Client: My target is an acyltransferase from Micrococcaceae. What kind of site does it offer?

Consultant: Mainly a helix near its N-terminus, where valines and isoleucines form a hydrophobic strip bordered by charged residues, many of them basic.

Client: Here is the target: MNIRGKVQTIESVVRGRIAGHKHIRLGRAAKLRLSRGSITTGGKVTIGRGTLVGVAGGAEPASLHIGAGTRIGAQSVINVASSVTIGEYCEFSWRVQILDTDFHRITYADGRQSTKTRPIKIGDHVLIGTGAIILKGVTIGDGAVIGAGSVVSKDVPANAVVSGNPAVVRGSISNWV

And here is the starting minibinder, 70 residues long: DEDEDVELVVEKFDELYEVITEYDEPYGKDLLEQLLEKILDKIVRNNVDDPAEFIVKVVSEIIEDIRRSN

The predicted pose of the binder on its target:
């Protein structure tokens, strides 16, 4: 086993240190871009290869927090314009998108206007399937499971399983491993 | 558990980082990333027996060359 495994571990730890984050294992081609914002961790976290993390505030600084033991899968996108908090021991699969902003304000035909940016909060021990999208203003409770390919636009209760576009509750669980 | 080898490599890259960023902090990070990729690609292509020892040796030589150049 496994010269590639050893090399990959060495690379990710060193890349994290070069990016200024001693607790982040940063995969090959993954990037952390900050403009008026910060990234904090509760301990060791992994950001998979090719994942793009942008934290870019406006009038107020933006912040991203990732709890200890959380792993973000390859080729994911985390875009933070206000605040994204992710708890401990979460497992995000590949190509997950977390977006706390629409980047644009929308005025509907009836005159309502969207709120462009709203914080996201993800609890502890959350599993997020491949290709899922978490949209602005969503709170995901501890222990929840987000099915692959789901588009989450509403809060997810603790220990709920959701799936679909839009994602809807399919049931409750006691645990996932 | 992190590999003891990883700790050795990180320590040596921290040393190189200090030497490089004394003069040119933004370009120093880009240079370190490029150097890391080249070294790791060589290790994999050539199936180097002891990756950590190889990295420490190469980076130590680079640090010494820089220090000799002042």
């Amino acid at each position: 086993m496994n010269i590639r495994g050893k090399v990959q571990t060495i690379e990710s730890v060193v890349r994290g240190r070069i990016a200024g984050h001693k607790h982040i294992r940063l995969g090959r081609a993954a990037k952390l871009r900050l403009s008026r914002g910060s990234i904090t961790t509760g301990g060791k976290v992994t950001i998979g290869r090719g994942t793009l993390v942008g934290v870019a505030g406006g009038a107020e600084p933006a912040s991203l927090h990732i709890g200890a033991g959380t792993r973000i899968g390859a080729q994911s996108v985390i875009n933070v314009a206000s605040s994204v908090t992710i708890g401990e021991y979460c497992e995000f699969s590949w190509r997950v998108q977390i977006l706390d902003t629409d980047f644009h304000r929308i005025t509907y035909a009836d005159g309502r206007q969207s709120t462009k940016t709203r914080p996201i909060k993800i609890g502890d021990h959350v599993l997020i399937g491949t290709g899922a999208i978490i949209l602005k203003g969503v709170t995901i409770g501890d222990g929840a499971v987000i099915g692959a390919g789901s588009v989450v636009s509403k809060d997810v209760p603790a220990n709920a399983v959701v799936s679909g576009n839009p994602a809807v509750v399919r049931g409750s669980i006691s645990n996932w491993v | 558990d992190e590999d003891e080898d990883v700790e050795l490599v990180v320590e040596k890259f921290d040393e190189l980082y200090e030497v490089i960023t004394e003069y040119d902090e933004p370009y120093g990070k880009d240079l370190l990333e490029q150097l890391l990729e080249k070294i790791l690609d060589k290790i994999v292509r050539n199936n180097v027996d002891d990756p950590a020892e190889f990295i420490v040796k190469v980076v130590s030589e680079i640090i010494e060359d820089i220090r000799r150049s002042n």

Consultant: Every structure and binding outcome we discuss is computed rather than measured. The binder's first two helices lie along the target helix, with its third helix also touching. Each mutant is compared with the parent sequence, meaning the best design so far.

Client: What does Phe13Ala do in the binder's first helix?

Consultant: It is predicted to be damaging. Phe13 rests against target Val14, and with alanine no reliable bound arrangement emerges. Removing the ring probably leaves a hole in the hydrophobic interface.

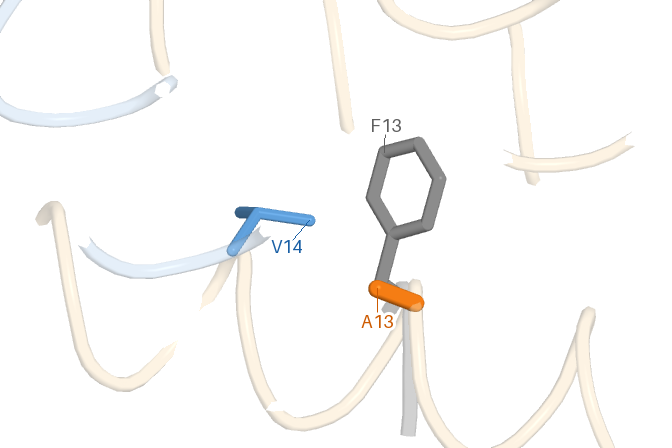
Phe13Ala beside target Val14, with the old side chain gray, the new one orange and target residues blue. In every panel, a dashed line is a polar contact in that particular model; the text counts only contacts that most of the models share.

Client: And Val6Trp, in the same helix?

Consultant: Predicted binding is weaker. Val6 sits against target Val13, whereas the mutant cannot be placed with confidence. Tryptophan may be too bulky for that space.

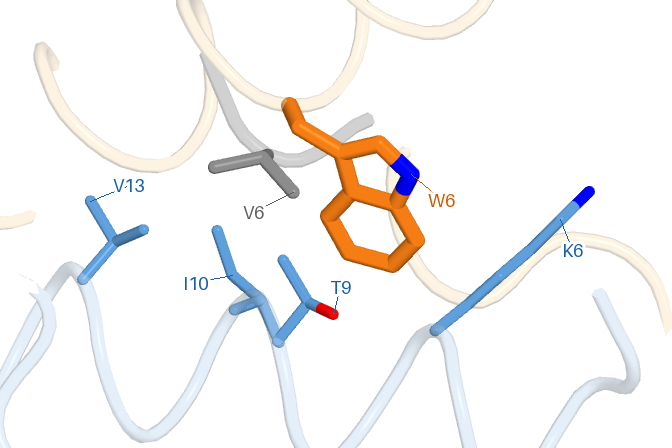
Val6Trp with target Lys6, Thr9, Ile10 and Val13.

Client: What about Leu40Ser, in the second helix?

Consultant: It is predicted to boost binding greatly and becomes the parent sequence. Leucine lies against target Val7 and Glu11; serine instead hydrogen-bonds to Glu11. A hydroxyl plausibly suits that carboxylate better than a greasy neighbor does. Other shifts may contribute: binder Lys29 gains a hydrogen bond to the backbone of target Ile18, and binder Val9 reaches target Val14, although packing against target Ile3 is lost.

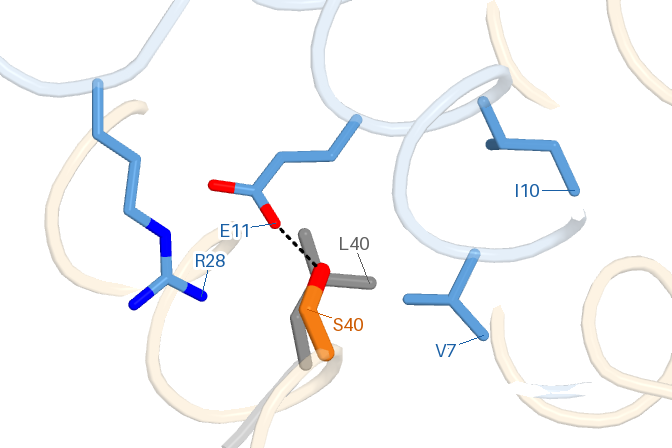
Leu40Ser with target Val7, Ile10, Glu11 and Arg28.

Client: Suppose Leu36Lys in the second helix comes with Asp49Glu in a loop?

Consultant: The calculation strongly disfavors the pair. Leu36 covers target Glu11, Val14 and Arg15, while Asp49 only grazes target Ile3; the mutant has no dependable placement. Burying lysine's charge near Val14 and Arg15 is the likelier problem, but neither swap is isolated.

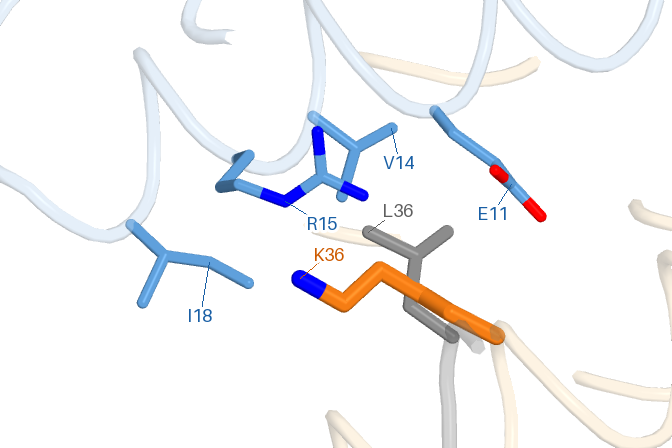
Leu36Lys with target Glu11, Val14, Arg15 and Ile18.

Client: How do Glu2Asp and Phe13Leu fare in the first helix?

Consultant: Together they are predicted to diminish binding. Binder position 2 leaves target Thr9, and leucine hardly reaches target Val14. The salt bridge to target Arg17 also passes from binder Asp14 to Glu7. A need for bulk at binder position 13 would fit the alanine result too, though either swap could contribute here.

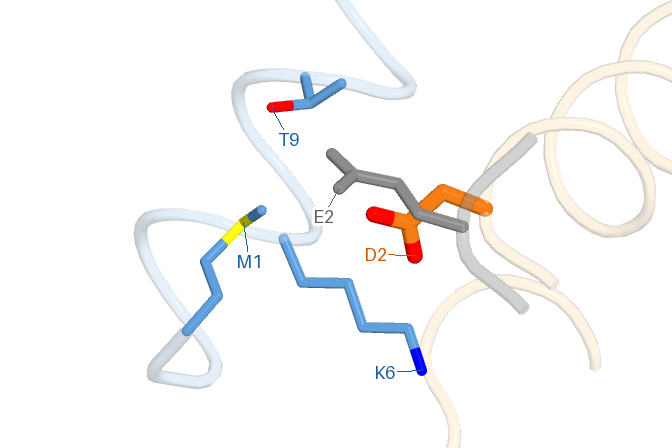
Glu2Asp with target Met1, Lys6 and Thr9.

Client: Does Asp14Glu, further along that helix, change anything?

Consultant: It is predicted to be tolerated, with about the same binding, so the parent sequence stays. Either acid forms a salt bridge with target Arg17, suggesting that length matters little. An added bridge from binder Glu7 to that arginine brings no evident benefit.

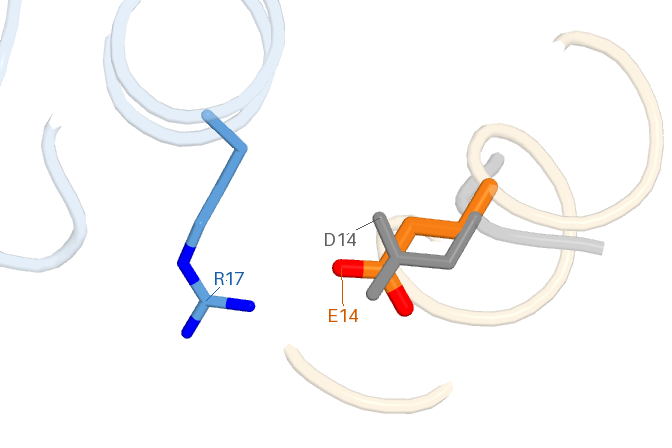
Asp14Glu beside target Arg17.

Client: What happens with Glu33Leu, in the second helix?

Consultant: Predicted binding is stronger, and the swap is carried forward. Glutamate forms a salt bridge with target Arg15. Leucine gives that up but still leans on Arg15 and also reaches target Ile18. Exposed salt bridges often yield little because water competes for the charges, so covering nonpolar surface may be worth more here.

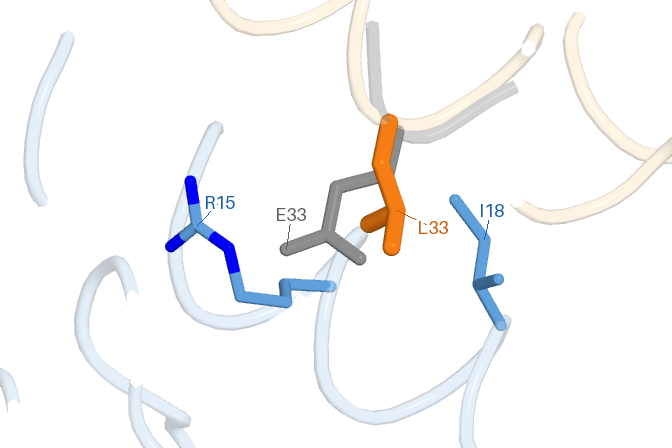
Glu33Leu with target Arg15 and Ile18.

Client: And Leu33Ala with Ile43Tyr, both in that helix?

Consultant: This mutant is predicted to be severely damaging. In the parent sequence, Leu33 meets target Arg15 and Ile18, and Ile43 meets target Val7; afterward there is no convincing complex. Alanine may sacrifice packing while tyrosine crowds its neighbors, but their effects cannot be separated.

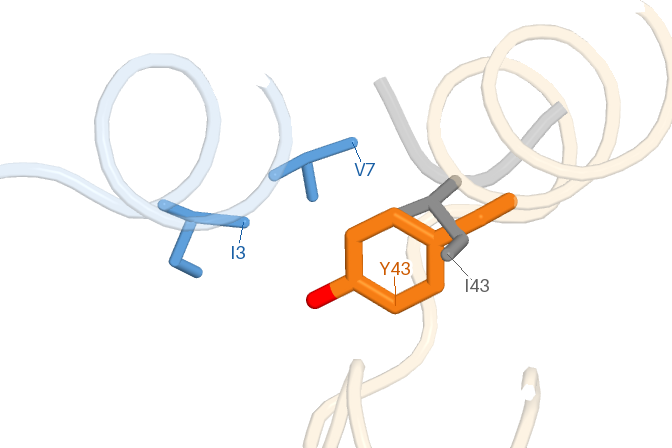
Ile43Tyr with target Ile3 and Val7.

Client: What about Ile43Val, with Ala52Ser in the third helix?

Consultant: Predicted binding is much weaker, and the contacts do not explain why. Valine still touches target Val7, and binder position 52 remains peripheral, brushing target Ile10 and now Lys6. Binder Ile55 even gains contact with target Ile10. Either swap could be responsible.

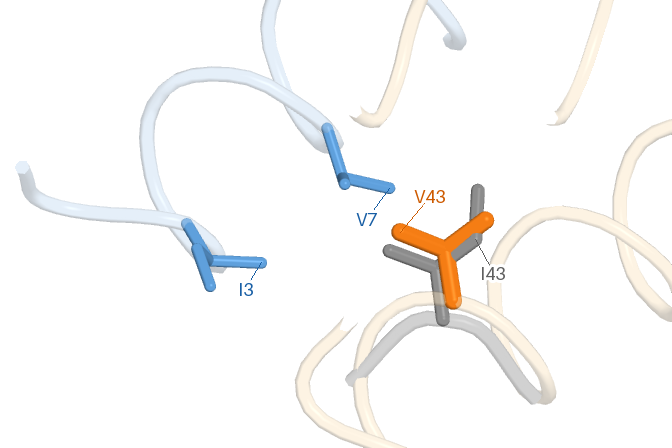
Ile43Val with target Ile3 and Val7.

Client: How does Glu2Gln plus Leu33Phe compare?

Consultant: The pair is predicted to be neutral and is not kept. Binder position 2 only skims target Thr9 either way. Phenylalanine retains target Arg15 and Ile18 and adds Ala19, so leucine may already supply the useful packing there.

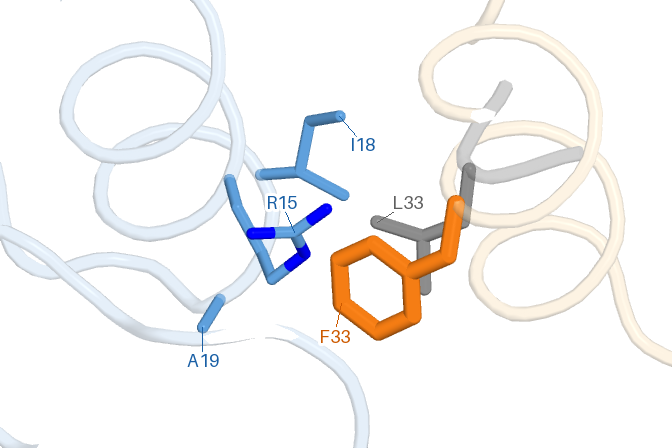
Leu33Phe with target Arg15, Ile18 and Ala19.

Client: What of Val6Ile and Leu36Ile, in the first and second helices?

Consultant: The combination is predicted to be advantageous, and both swaps enter the parent sequence. Binder position 6 keeps target Val13 but loses Ile10, while position 36 keeps target Glu11 and Val14 but loses Arg15. The contacts therefore do not explain the gain. Isoleucine's shape may fit better at one or both positions, but neither can be credited alone.

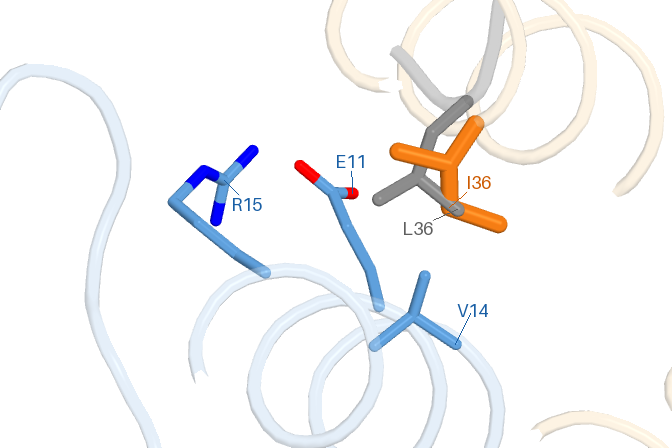
Leu36Ile with target Glu11, Val14 and Arg15.

Client: And Val10Ala, in the first helix?

Consultant: The calculation disfavors it. Both side chains touch target Arg17, so no lost contact accounts for the drop. Alanine may simply cover less of the arginine's nonpolar stem.

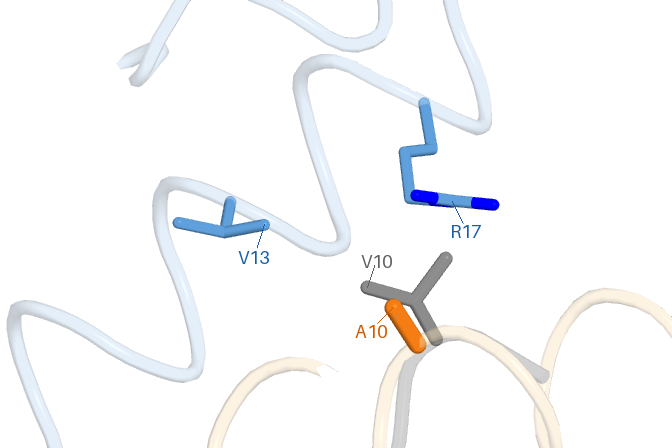
Val10Ala with target Val13 and Arg17.

Client: What does Ile43Trp do by itself?

Consultant: It is predicted to diminish binding sharply. Isoleucine nestles against target Val7, whereas the tryptophan mutant finds no trustworthy fit. This single swap shows that the position is sensitive. The mutants containing tyrosine and valine there are also consistent with a space closely matched to isoleucine.

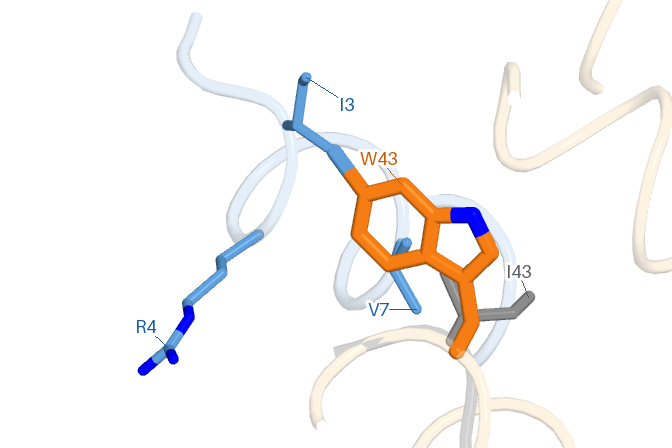
Ile43Trp with target Ile3, Arg4 and Val7.

Client: How about Ile55Phe, in the third helix?

Consultant: Predicted binding is weaker. Isoleucine scarcely reaches target Ile10 and phenylalanine presses against it, so the contacts alone give no reason for the loss. The ring might disturb how the binder's own helices pack.

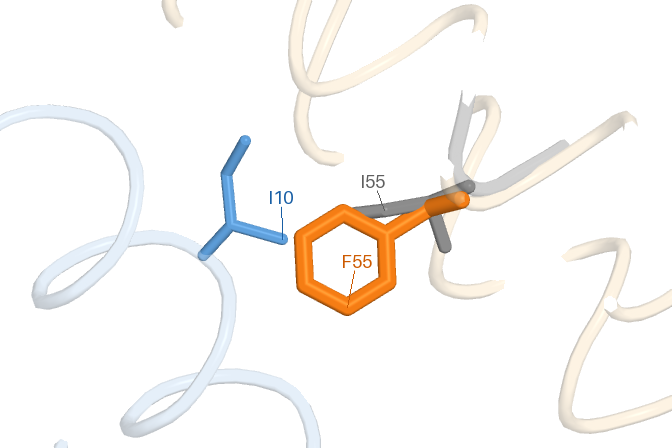
Ile55Phe beside target Ile10.

Client: And Val10Ala combined with Asp14Glu?

Consultant: That is predicted to be damaging. Binder position 10 still touches target Arg17, and position 14 keeps its salt bridge. Binder Glu7 adds a bridge to that arginine, and binder Lys29 a hydrogen bond to the backbone of target Ile18, without rescuing the mutant. Given the two single swaps, alanine is the probable cause.

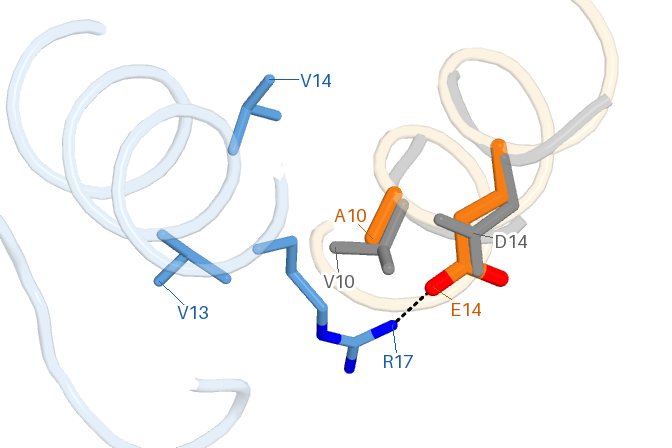
Val10Ala and Asp14Glu with target Val13, Val14 and Arg17.

Client: Which design comes out best overall?

Consultant: The one carrying Val6Ile, Glu33Leu, Leu36Ile and Leu40Ser. Its predicted binding is much stronger than the starting design's, and its interface is modelled with confidence. Its sequence is: DEDEDIELVVEKFDELYEVITEYDEPYGKDLLLQLIEKISDKIVRNNVDDPAEFIVKVVSEIIEDIRRSN

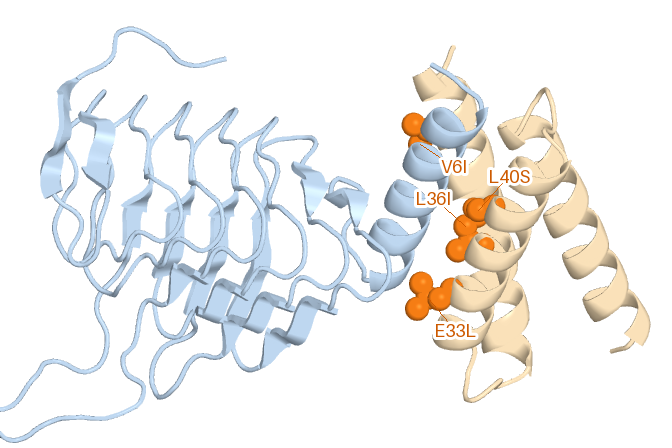
The final complex, with the target pale blue, the binder pale orange and side chains that differ from the start shown as orange spheres.

Client: So what does this target want from a binder?

Consultant: The predictions favor closely fitted hydrophobic side chains along the target helix: binder Ile6 on target Val13, binder Phe13 and Ile36 on target Val14, and binder Ile43 on target Val7. They also favor nonpolar packing against the arginines, with valine at binder position 10 on target Arg17, and leucine or perhaps phenylalanine at position 33 on target Arg15 and Ile18.

At binder position 40, they prefer a small hydrogen-bonding serine facing target Glu11, the largest single gain. Acids line the modelled rim, with binder Asp3, Asp14, Glu37 and Asp41 pairing with target Lys44, Arg17, Arg15 and Arg28, respectively. Only position 14 is varied among these, and it accepts either acid.

The predictions argue against tryptophan at binder positions 6 and 43, phenylalanine at 55, and alanine at 10 or 13. Less certainly, since those swaps come in pairs, they also disfavor lysine at 36 and valine or tyrosine at 43.